# Substitutions in a minibinder against scallop GADD45 alpha

The binder covered a largely helical surface of growth arrest and DNA damage-inducible protein GADD45 alpha from Pectinidae, the scallops. That surface was a strip of mostly hydrophobic side chains bordered by charged ones, and the 81-residue minibinder laid two helices against it. All structures and effects described here were computed, with each design judged at its predicted interface, and none was measured.

Target sequence, possibly one domain of the protein: MIVKISQHLKNIERKEEKSTVNMTLTDINNNTAEQRNMAKISFTFKETLQQAVKEGRITIGGYQCAKQMQGKSDRFAFCVFPEQTTDDAMTSIERILLEAYCREHRIRIVRVDNSKNLGKLFCKIANKRYNRENDYNCVLVEKSRNSISLDEVLFMESHRQAMKADPWHVTEIPS

Starting binder sequence: QEARRRKRKFRAAWELLEGFFEVKDDLKKGGGDKNAKKAQEKIEYFARLAIRIEEEEDEEDDEDDEIEDELKEAAEEAERQ

Here is the predicted structure of the unmutated complex.
């Protein structure tokens, strides 16, 4: 009983900390180790995507991603969803359906801070294959067919821990 | 009654997603067509479905997480005993 109550209070405190953002400048500065972890997650994420592009493991676009996931969910490492920049109802409906589909198939959901930076990253990696007009609202990444790279292992584990601590975690795409 | 089972077994099947993308494509192409009203009605259906999905997942995720944590903690305590 006491353990269950303690766990419930920890969950409430985490939600309250997220909703009360008025931190002092001193509190922000004292979280330097947390800032290094976020940078590590962002860097290993970038390297993971770069490797996946080189290996042909990337699908871009909501429809194309959903079609690839059909009936073959154990082949996918994660699906990337950038934070929405508009309140477009169609985009919101699409996001909710795609996320539900990922959860149905036990595909990890990786939220990132914006689609514009995601598009820029893909253009830098393979500018002949990707452009700004592609739909970066949904990006699906297949599991590695060979040995998984160290960057991908570090990203996936760091992201798993970040999601346990904050289910609303957003991975920042390095500029 | 089967309401409880339907609440937990949301239908995120490919056919739902395919239907949504067909309507999205029709709306993009279909300016000025009489069938645009029918496509809009289908979008309203998907909008209501999306709201239901968010409400159900929030409830299930919270409950499942608490139950898993409680079971995990109980198992760990039993091993120590």
């Amino acid at each position: 009983m006491i353990v269950k109550i303690s766990q419930h209070l920890k969950n409430i405190e985490r939600k309250e900390e997220k909703s009360t953002v008025n931190m002092t400048l001193t509190d922000i500065n004292n979280n330097t180790a947390e800032q290094r972890n976020m940078a590590k997650i962002s860097f290993t994420f970038k390297e993971t995507l770069q490797q996946a592009v080189k290996e042909g493991r990337i699908t871009i676009g909501g429809y194309q991603c959903a079609k690839q996931m059909q009936g073959k969910s154990d082949r996918f490492a994660f699906c990337v969803f950038p934070e929405q920049t508009t309140d477009d109802a169609m985009t919101s409906i699409e996001r909710i359906l795609l996320e539900a589909y990922c959860r149905e198939h036990r595909i990890r959901i990786v939220r990132v801070d914006n689609s514009k930076n995601l598009g820029k990253l893909f253009c830098k990696i393979a500018n002949k294959r990707y452009n700004r007009e592609n739909d970066y609202n949904c990006v699906l990444v297949e599991k590695s067919r060979n040995s998984i790279s160290l960057d991908e292992v570090l990203f996936m584990e760091s992201h798993r821990q970040a999601m346990k601590a904050d289910p609303w975690h957003v991975t920042e795409i390095p500029s | 009654q089967e309401a409880r089972r339907r609440k937990r077994k949301f239908r995120a099947a490919w056919e739902l997603l395919e239907g949504f993308f067909e309507v999205k494509d029709d709306l993009k192409k279909g300016g000025g067509d009489k069938n645009a009203k029918k496509a809009q009605e289908k979008i309203e259906y998907f909008a209501r479905l999306a709201i239901r999905i968010e409400e159900e997942e929030d409830e299930e995720d919270d409950e499942d997480d608490e139950i898993e944590d409680e079971l995990k903690e109980a198992a760990e305590e039993a091993e120590r005993q």

One target helix supplied Met90, Ile93, Glu94, Ile96, Leu97, Leu98, Ala100, Tyr101 and Arg103, and a neighbouring stretch supplied Gly62, Tyr63, Ala66, Lys67 and Gln70. The binder's first helix touched both, while its second ran along the Met90 to Arg103 segment. Every substitution was made in the binder, and each mutant was compared with the parent sequence, meaning the best design up to that point.

## 1. Tryptophan 14 to phenylalanine

This first-helix substitution was predicted to be very harmful. Trp14 had lain against the target's Tyr63, Ala66, Lys67 and Gln70. Phe14 kept only Gln70 and picked up Tyr101 as the binder shifted. Phenylalanine is shorter and has no polar group, and either difference may have mattered beside this partly polar patch. The substitution was dropped.

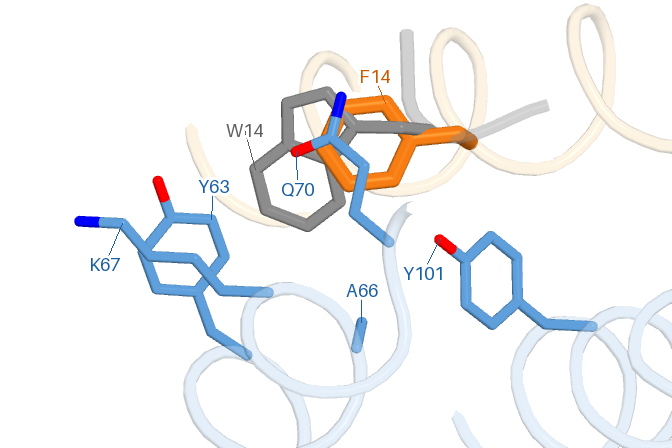
Tryptophan 14 to phenylalanine, with the old side chain in gray, the new one in orange and the target's Tyr63, Ala66, Lys67, Gln70 and Tyr101 in blue. Only one of the repeated predictions is pictured each time, with dashes for its possible hydrogen bonds; some don't hold up in repeat predictions, and the text doesn't count them.

## 2. Phenylalanine 21 to histidine, glutamate 66 to glycine and glutamate 70 to methionine

Together these were predicted to be severely harmful, and the mutant could not be placed reliably on the target. In the first helix, Phe21 had rested on the target's Gly62, Tyr63 and Glu94, whereas the two second-helix glutamates had made no consistent contact. A more polar ring might have suited that site poorly, and glycine might have loosened the helix, but neither effect was isolated. None was kept.

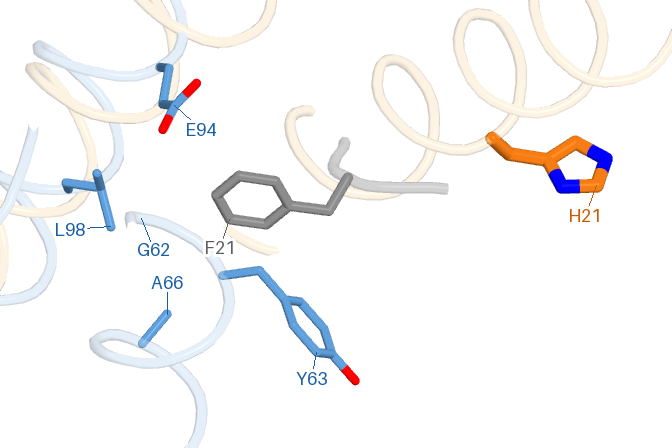
Phenylalanine 21 to histidine, laid onto the parent's pose, near the target's Gly62, Tyr63, Ala66, Glu94 and Leu98.

## 3. Leucine 49 to lysine

The prediction for this second-helix substitution was harmful. Leu49 had only grazed the target's Leu97, and Lys49 had no lasting contact. Elsewhere, the binder's Arg6 came near the like-charged target Arg106. So marginal a lost contact explained little, although a charge beside the hydrophobic strip may have been unfavourable. Leucine stayed.

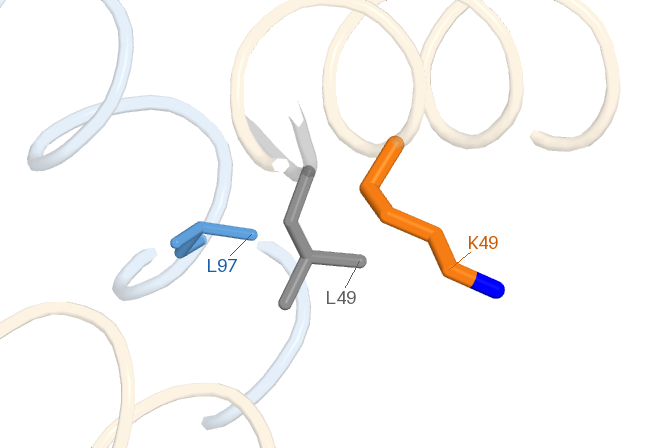
Leucine 49 to lysine beside the target's Leu97.

## 4. Glutamate 57 to serine

This mutant's substitution was predicted to be harmless, though no better than the parent sequence. Glu57, in the second helix, had packed against the target's Arg103 and formed a salt bridge with it, and the short serine did neither. The ion pair apparently added little, as is common where water competes for charges. Glutamate was retained.

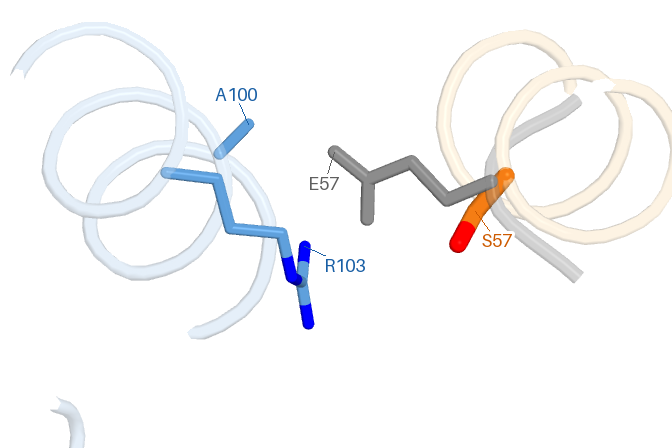
Glutamate 57 to serine near the target's Ala100 and Arg103.

## 5. Glutamate 54 to leucine

Leucine at this second-helix position was predicted to be highly harmful. Glu54 had leaned on the target's Ile96, but no trustworthy arrangement of the complex emerged for the mutant. Leucine would seem a natural partner for isoleucine, so the contacts did not explain the result. It was discarded.

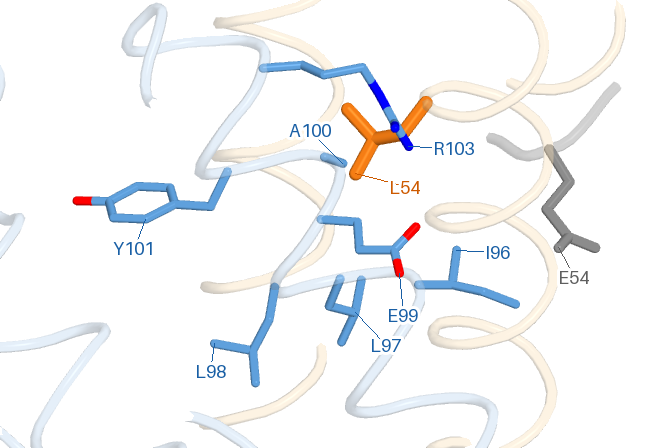
Glutamate 54 to leucine, laid onto the parent's pose, with target residues including Ile96, Glu99, Ala100 and Arg103.

## 6. Phenylalanine 10 to leucine

This first-helix substitution was predicted to be helpful. Phe10 had touched the target's Ala100, whereas Leu10 settled against Glu104 and His105 in a shifted pose. The binder's Arg6 now hydrogen-bonded to the backbone of both, despite approaching the target's positive Arg106. The binder's Ala12 lost contact with target Tyr101, and its Ile53 with Ala100.

The smaller side chain probably let the binder sit better against the end of the target helix, where exposed backbone carbonyls can accept hydrogen bonds from arginine. This mutant became the parent sequence.

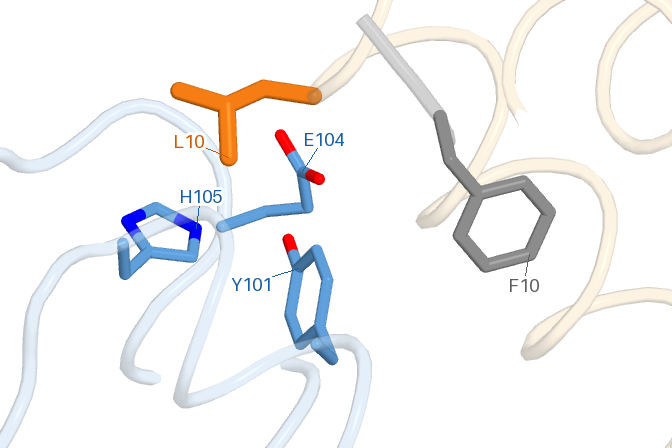
Phenylalanine 10 to leucine, with the old binder laid onto the new pose, beside the target's Tyr101, Glu104 and His105.

## 7. Phenylalanine 20 to tyrosine

The added hydroxyl was predicted to be harmless, with no clear gain. Like Phe20, this first-helix tyrosine packed against the target's Met90, Ile93, Glu94 and Leu97, and it also hydrogen-bonded to Glu94 and the Met90 backbone. The pose moved, and the binder's Arg6 lost its bond to the target's His105 backbone. The new bonds may only have repaid that loss and the cost of taking a hydroxyl out of water. Phe20 remained.

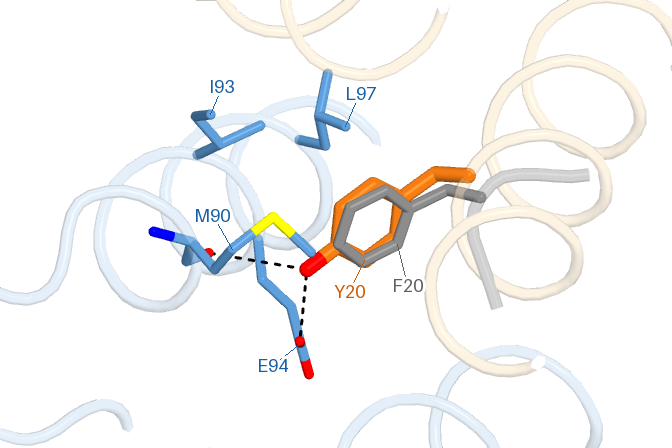
Phenylalanine 20 to tyrosine among the target's Met90, Ile93, Glu94 and Leu97.

## 8. Tryptophan 14 to asparagine

A strongly harmful effect was predicted for this substitution. In the current parent sequence, Trp14 spanned the target's Ala66, Lys67, Gln70 and Tyr101. Asn14 gave up all that packing for a hydrogen bond to the target's His105, and the binder moved. A small polar group evidently could not stand in for a broad ring, and it was not adopted.

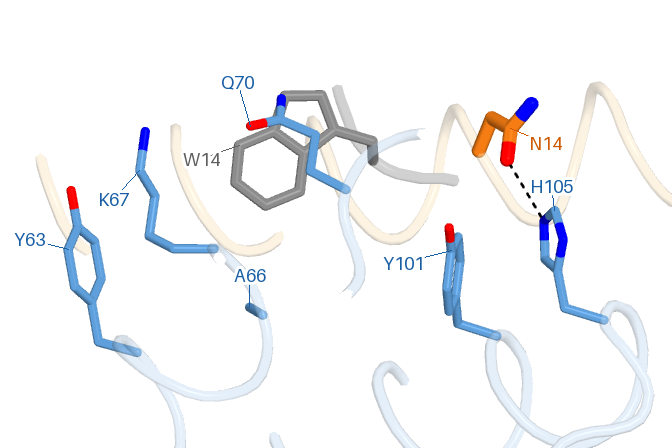
Tryptophan 14 to asparagine, with the target's Tyr63, Ala66, Lys67, Gln70, Tyr101 and His105.

## 9. Tryptophan 14 to tyrosine, phenylalanine 20 to tyrosine and glutamine 81 to valine

The combination was predicted to be very harmful, and its position on the target was left uncertain. Both aromatic residues had been well packed against the target, while Gln81, at the binder's tip, had made no regular contact. Tyr20 alone had been tolerated in this parent sequence, which implicated the other substitutions or their combination with it. All were set aside.

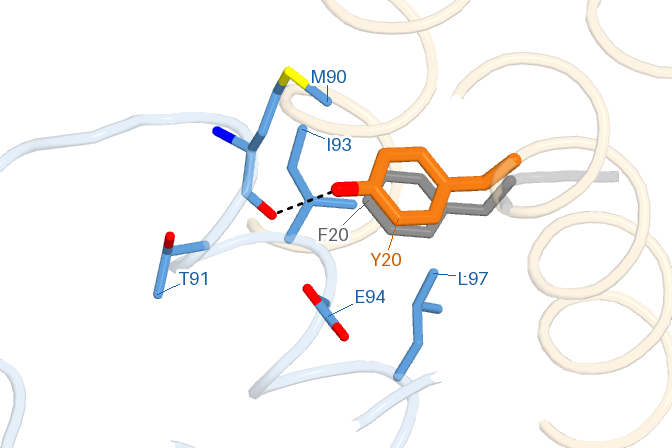
Phenylalanine 20 to tyrosine, with the target's Met90, Thr91, Ile93, Glu94 and Leu97.

## 10. Alanine 13 to glutamine, phenylalanine 21 to leucine and phenylalanine 46 to glutamine

This set was predicted to be markedly harmful, yielding no dependable model of the complex. In the first helix, Ala13 had touched the target's Tyr101, and Phe21 had covered Gly62, Tyr63 and Glu94. Phe46, in the second, had brushed the target's Ile93 and Leu97. Removing two rings and adding polar amides plausibly weakened the hydrophobic face, but no single substitution could be blamed. The parent sequence stood.

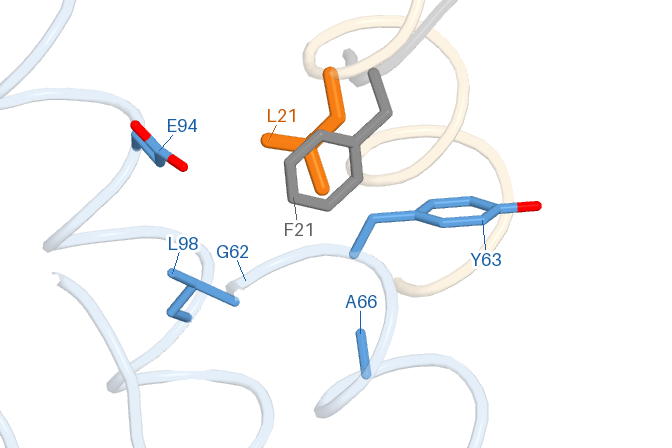
Phenylalanine 21 to leucine near the target's Gly62, Tyr63, Ala66, Glu94 and Leu98.

## 11. Alanine 13 to leucine, valine 23 to leucine and glutamate 70 to serine

Prediction showed this trio to be helpful. Where Ala13 had reached only the target's Tyr101, Leu13 also met Ala100 and Glu104. Further along the first helix, Leu23 reached the target's Met90, which valine had not consistently done. Binder position 70 stayed clear of the target. The binder's Leu10 also gained contact with target Tyr101, and its Phe46 with Ile93, while its Arg6 lost the bond to the His105 backbone.

The longer nonpolar side chains probably filled gaps at both ends of the strip, although their separate contributions were unknown. All three substitutions were carried forward.

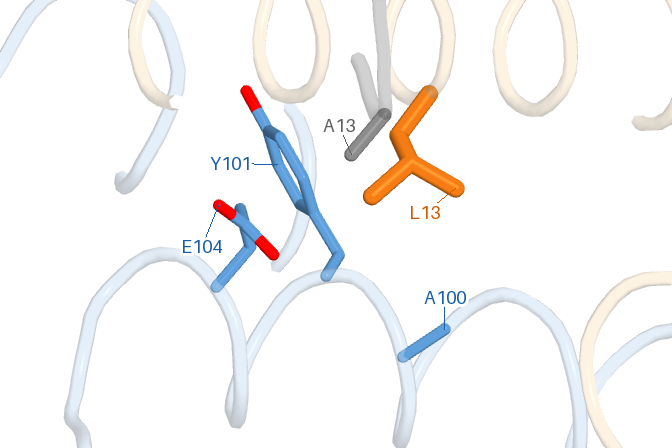
Alanine 13 to leucine, with the old binder laid onto the new pose, against the target's Ala100, Tyr101 and Glu104.

## 12. Tryptophan 14 to tyrosine

On its own, in the new parent sequence, this substitution was predicted to be harmless. Tyr14 held the target's Ala66, Gln70 and Tyr101 and lost only Lys67. Set against phenylalanine and asparagine, this suggested a preference for a large ring bearing a polar group, though those mutants had different parents. Without a gain, Trp14 stayed.

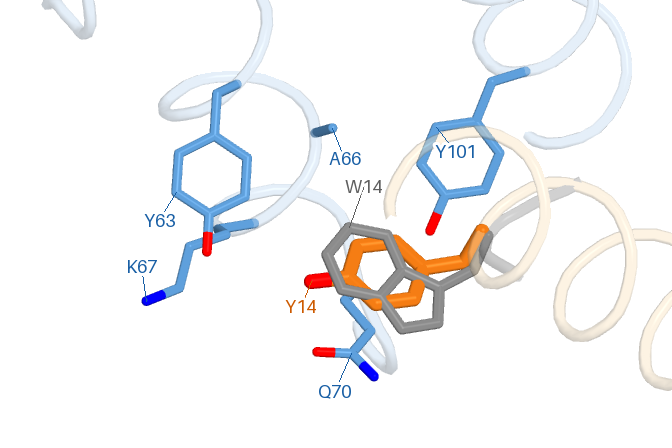
Tryptophan 14 to tyrosine beside the target's Tyr63, Ala66, Lys67, Gln70 and Tyr101.

## 13. Isoleucine 43 to glutamate

Glutamate here in the second helix was predicted to be harmful. Both side chains touched the target's Met90, so the difference probably lay in chemistry, since a carboxylate against methionine gives up water without finding a countercharge. Isoleucine was kept.

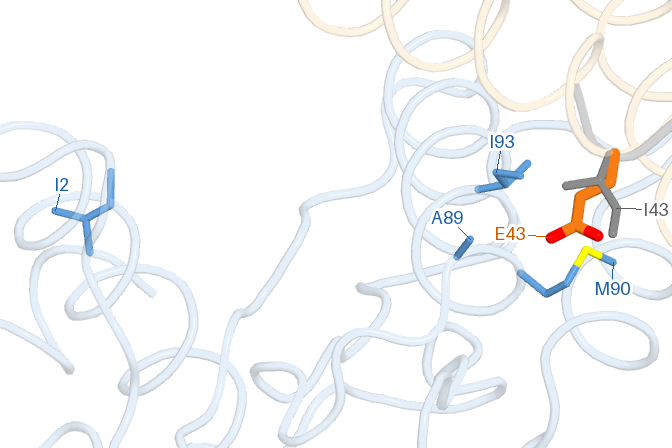
Isoleucine 43 to glutamate near the target's Ile2, Ala89, Met90 and Ile93.

## 14. Lysine 9 to arginine, tryptophan 14 to tyrosine and isoleucine 67 to leucine

These conservative substitutions were predicted to be harmless overall. Arg9, in the first helix, preserved lysine's packing and salt bridge with the target's Glu104, and Tyr14 again lost only the target's Lys67. Binder position 67, in the second helix, remained away from the interface, while the binder's Leu16 slipped off target Leu97. Similar chemistry seemed to give a similar fit, and the parent sequence was unchanged.

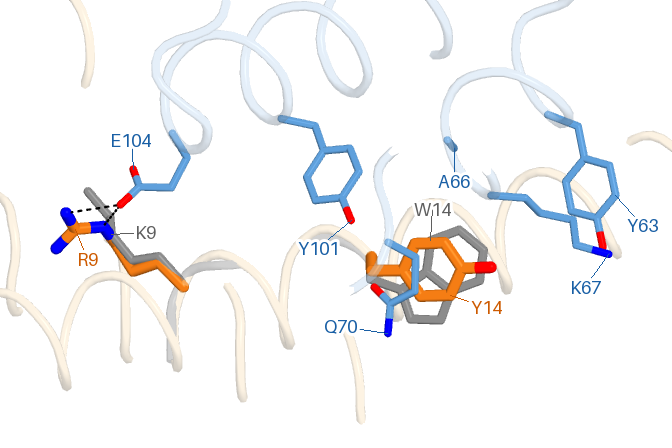
Tryptophan 14 to tyrosine and lysine 9 to arginine, with target residues including Ala66, Gln70, Tyr101 and Glu104.

## 15. Leucine 17 to phenylalanine, isoleucine 51 to methionine and glutamate 54 to aspartate

This mutant's substitutions were predicted to be very harmful. Leu17, in the first helix, had nestled against the target's Leu97, Leu98 and Tyr101. Phe17 kept the leucines but lost Tyr101, reaching Gly62, Tyr63 and Ala66 instead. In the second helix, position 51 stayed off the target, and the shorter Asp54 scarcely reached target Ile96. Crowding at 17 or lost reach at 54 could have been responsible. None was retained.

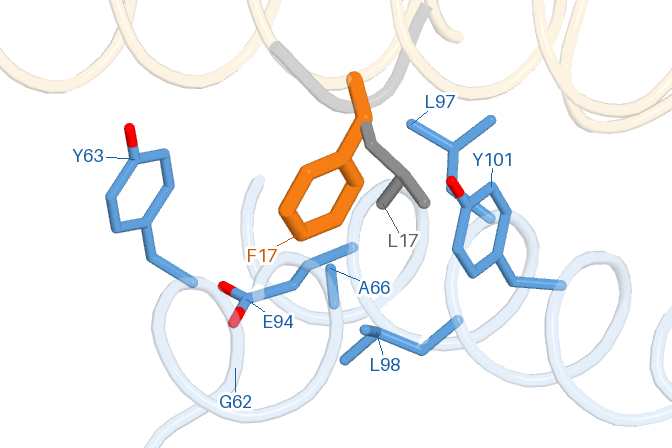
Leucine 17 to phenylalanine among the target's Gly62, Tyr63, Ala66, Leu97, Leu98 and Tyr101.

## The best design

The best design was mutant 11, which combined phenylalanine 10 to leucine, alanine 13 to leucine, valine 23 to leucine and glutamate 70 to serine. It was predicted to be far better than the starting binder, with a confidently modelled interface.

Final binder sequence: QEARRRKRKLRALWELLEGFFELKDDLKKGGGDKNAKKAQEKIEYFARLAIRIEEEEDEEDDEDDEIEDSLKEAAEEAERQ

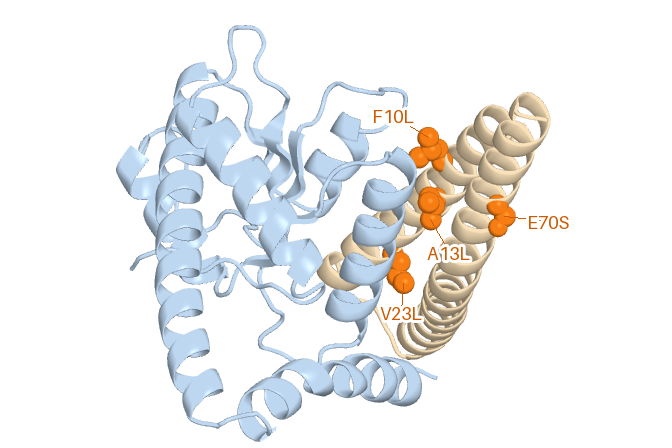
The final complex, with the target in pale blue, the binder in pale orange and the side chains that differ from the start as orange spheres.

## What the target wants from a binder

The predictions favored a continuous nonpolar face over the target's strip from Met90 to Tyr101. At the end near the target's Tyr101, Glu104 and His105, they preferred leucine to phenylalanine at binder position 10. Leucines at 13 and 23, introduced together, extended the cover. The binder's Leu17 and Phe21 sat centrally, and every mutant replacing them fared badly, though always with other substitutions present.

Binder position 14 did best with tryptophan or tyrosine against the target's Ala66, Gln70 and Tyr101, and position 20 accepted phenylalanine or tyrosine, although the mutant carrying both tyrosines and Val81 fared poorly. Among the binder's charges, lysine or arginine at 9 paired with target Glu104, and Lys24, never varied, paired with Glu94. The salt bridge to the target's Arg103 appeared dispensable.

The predictions argued against phenylalanine or asparagine at binder position 14, against replacing Glu54 with leucine, and against putting glutamate at 43 or lysine at 49, where nonpolar side chains better suited the target's hydrophobic strip.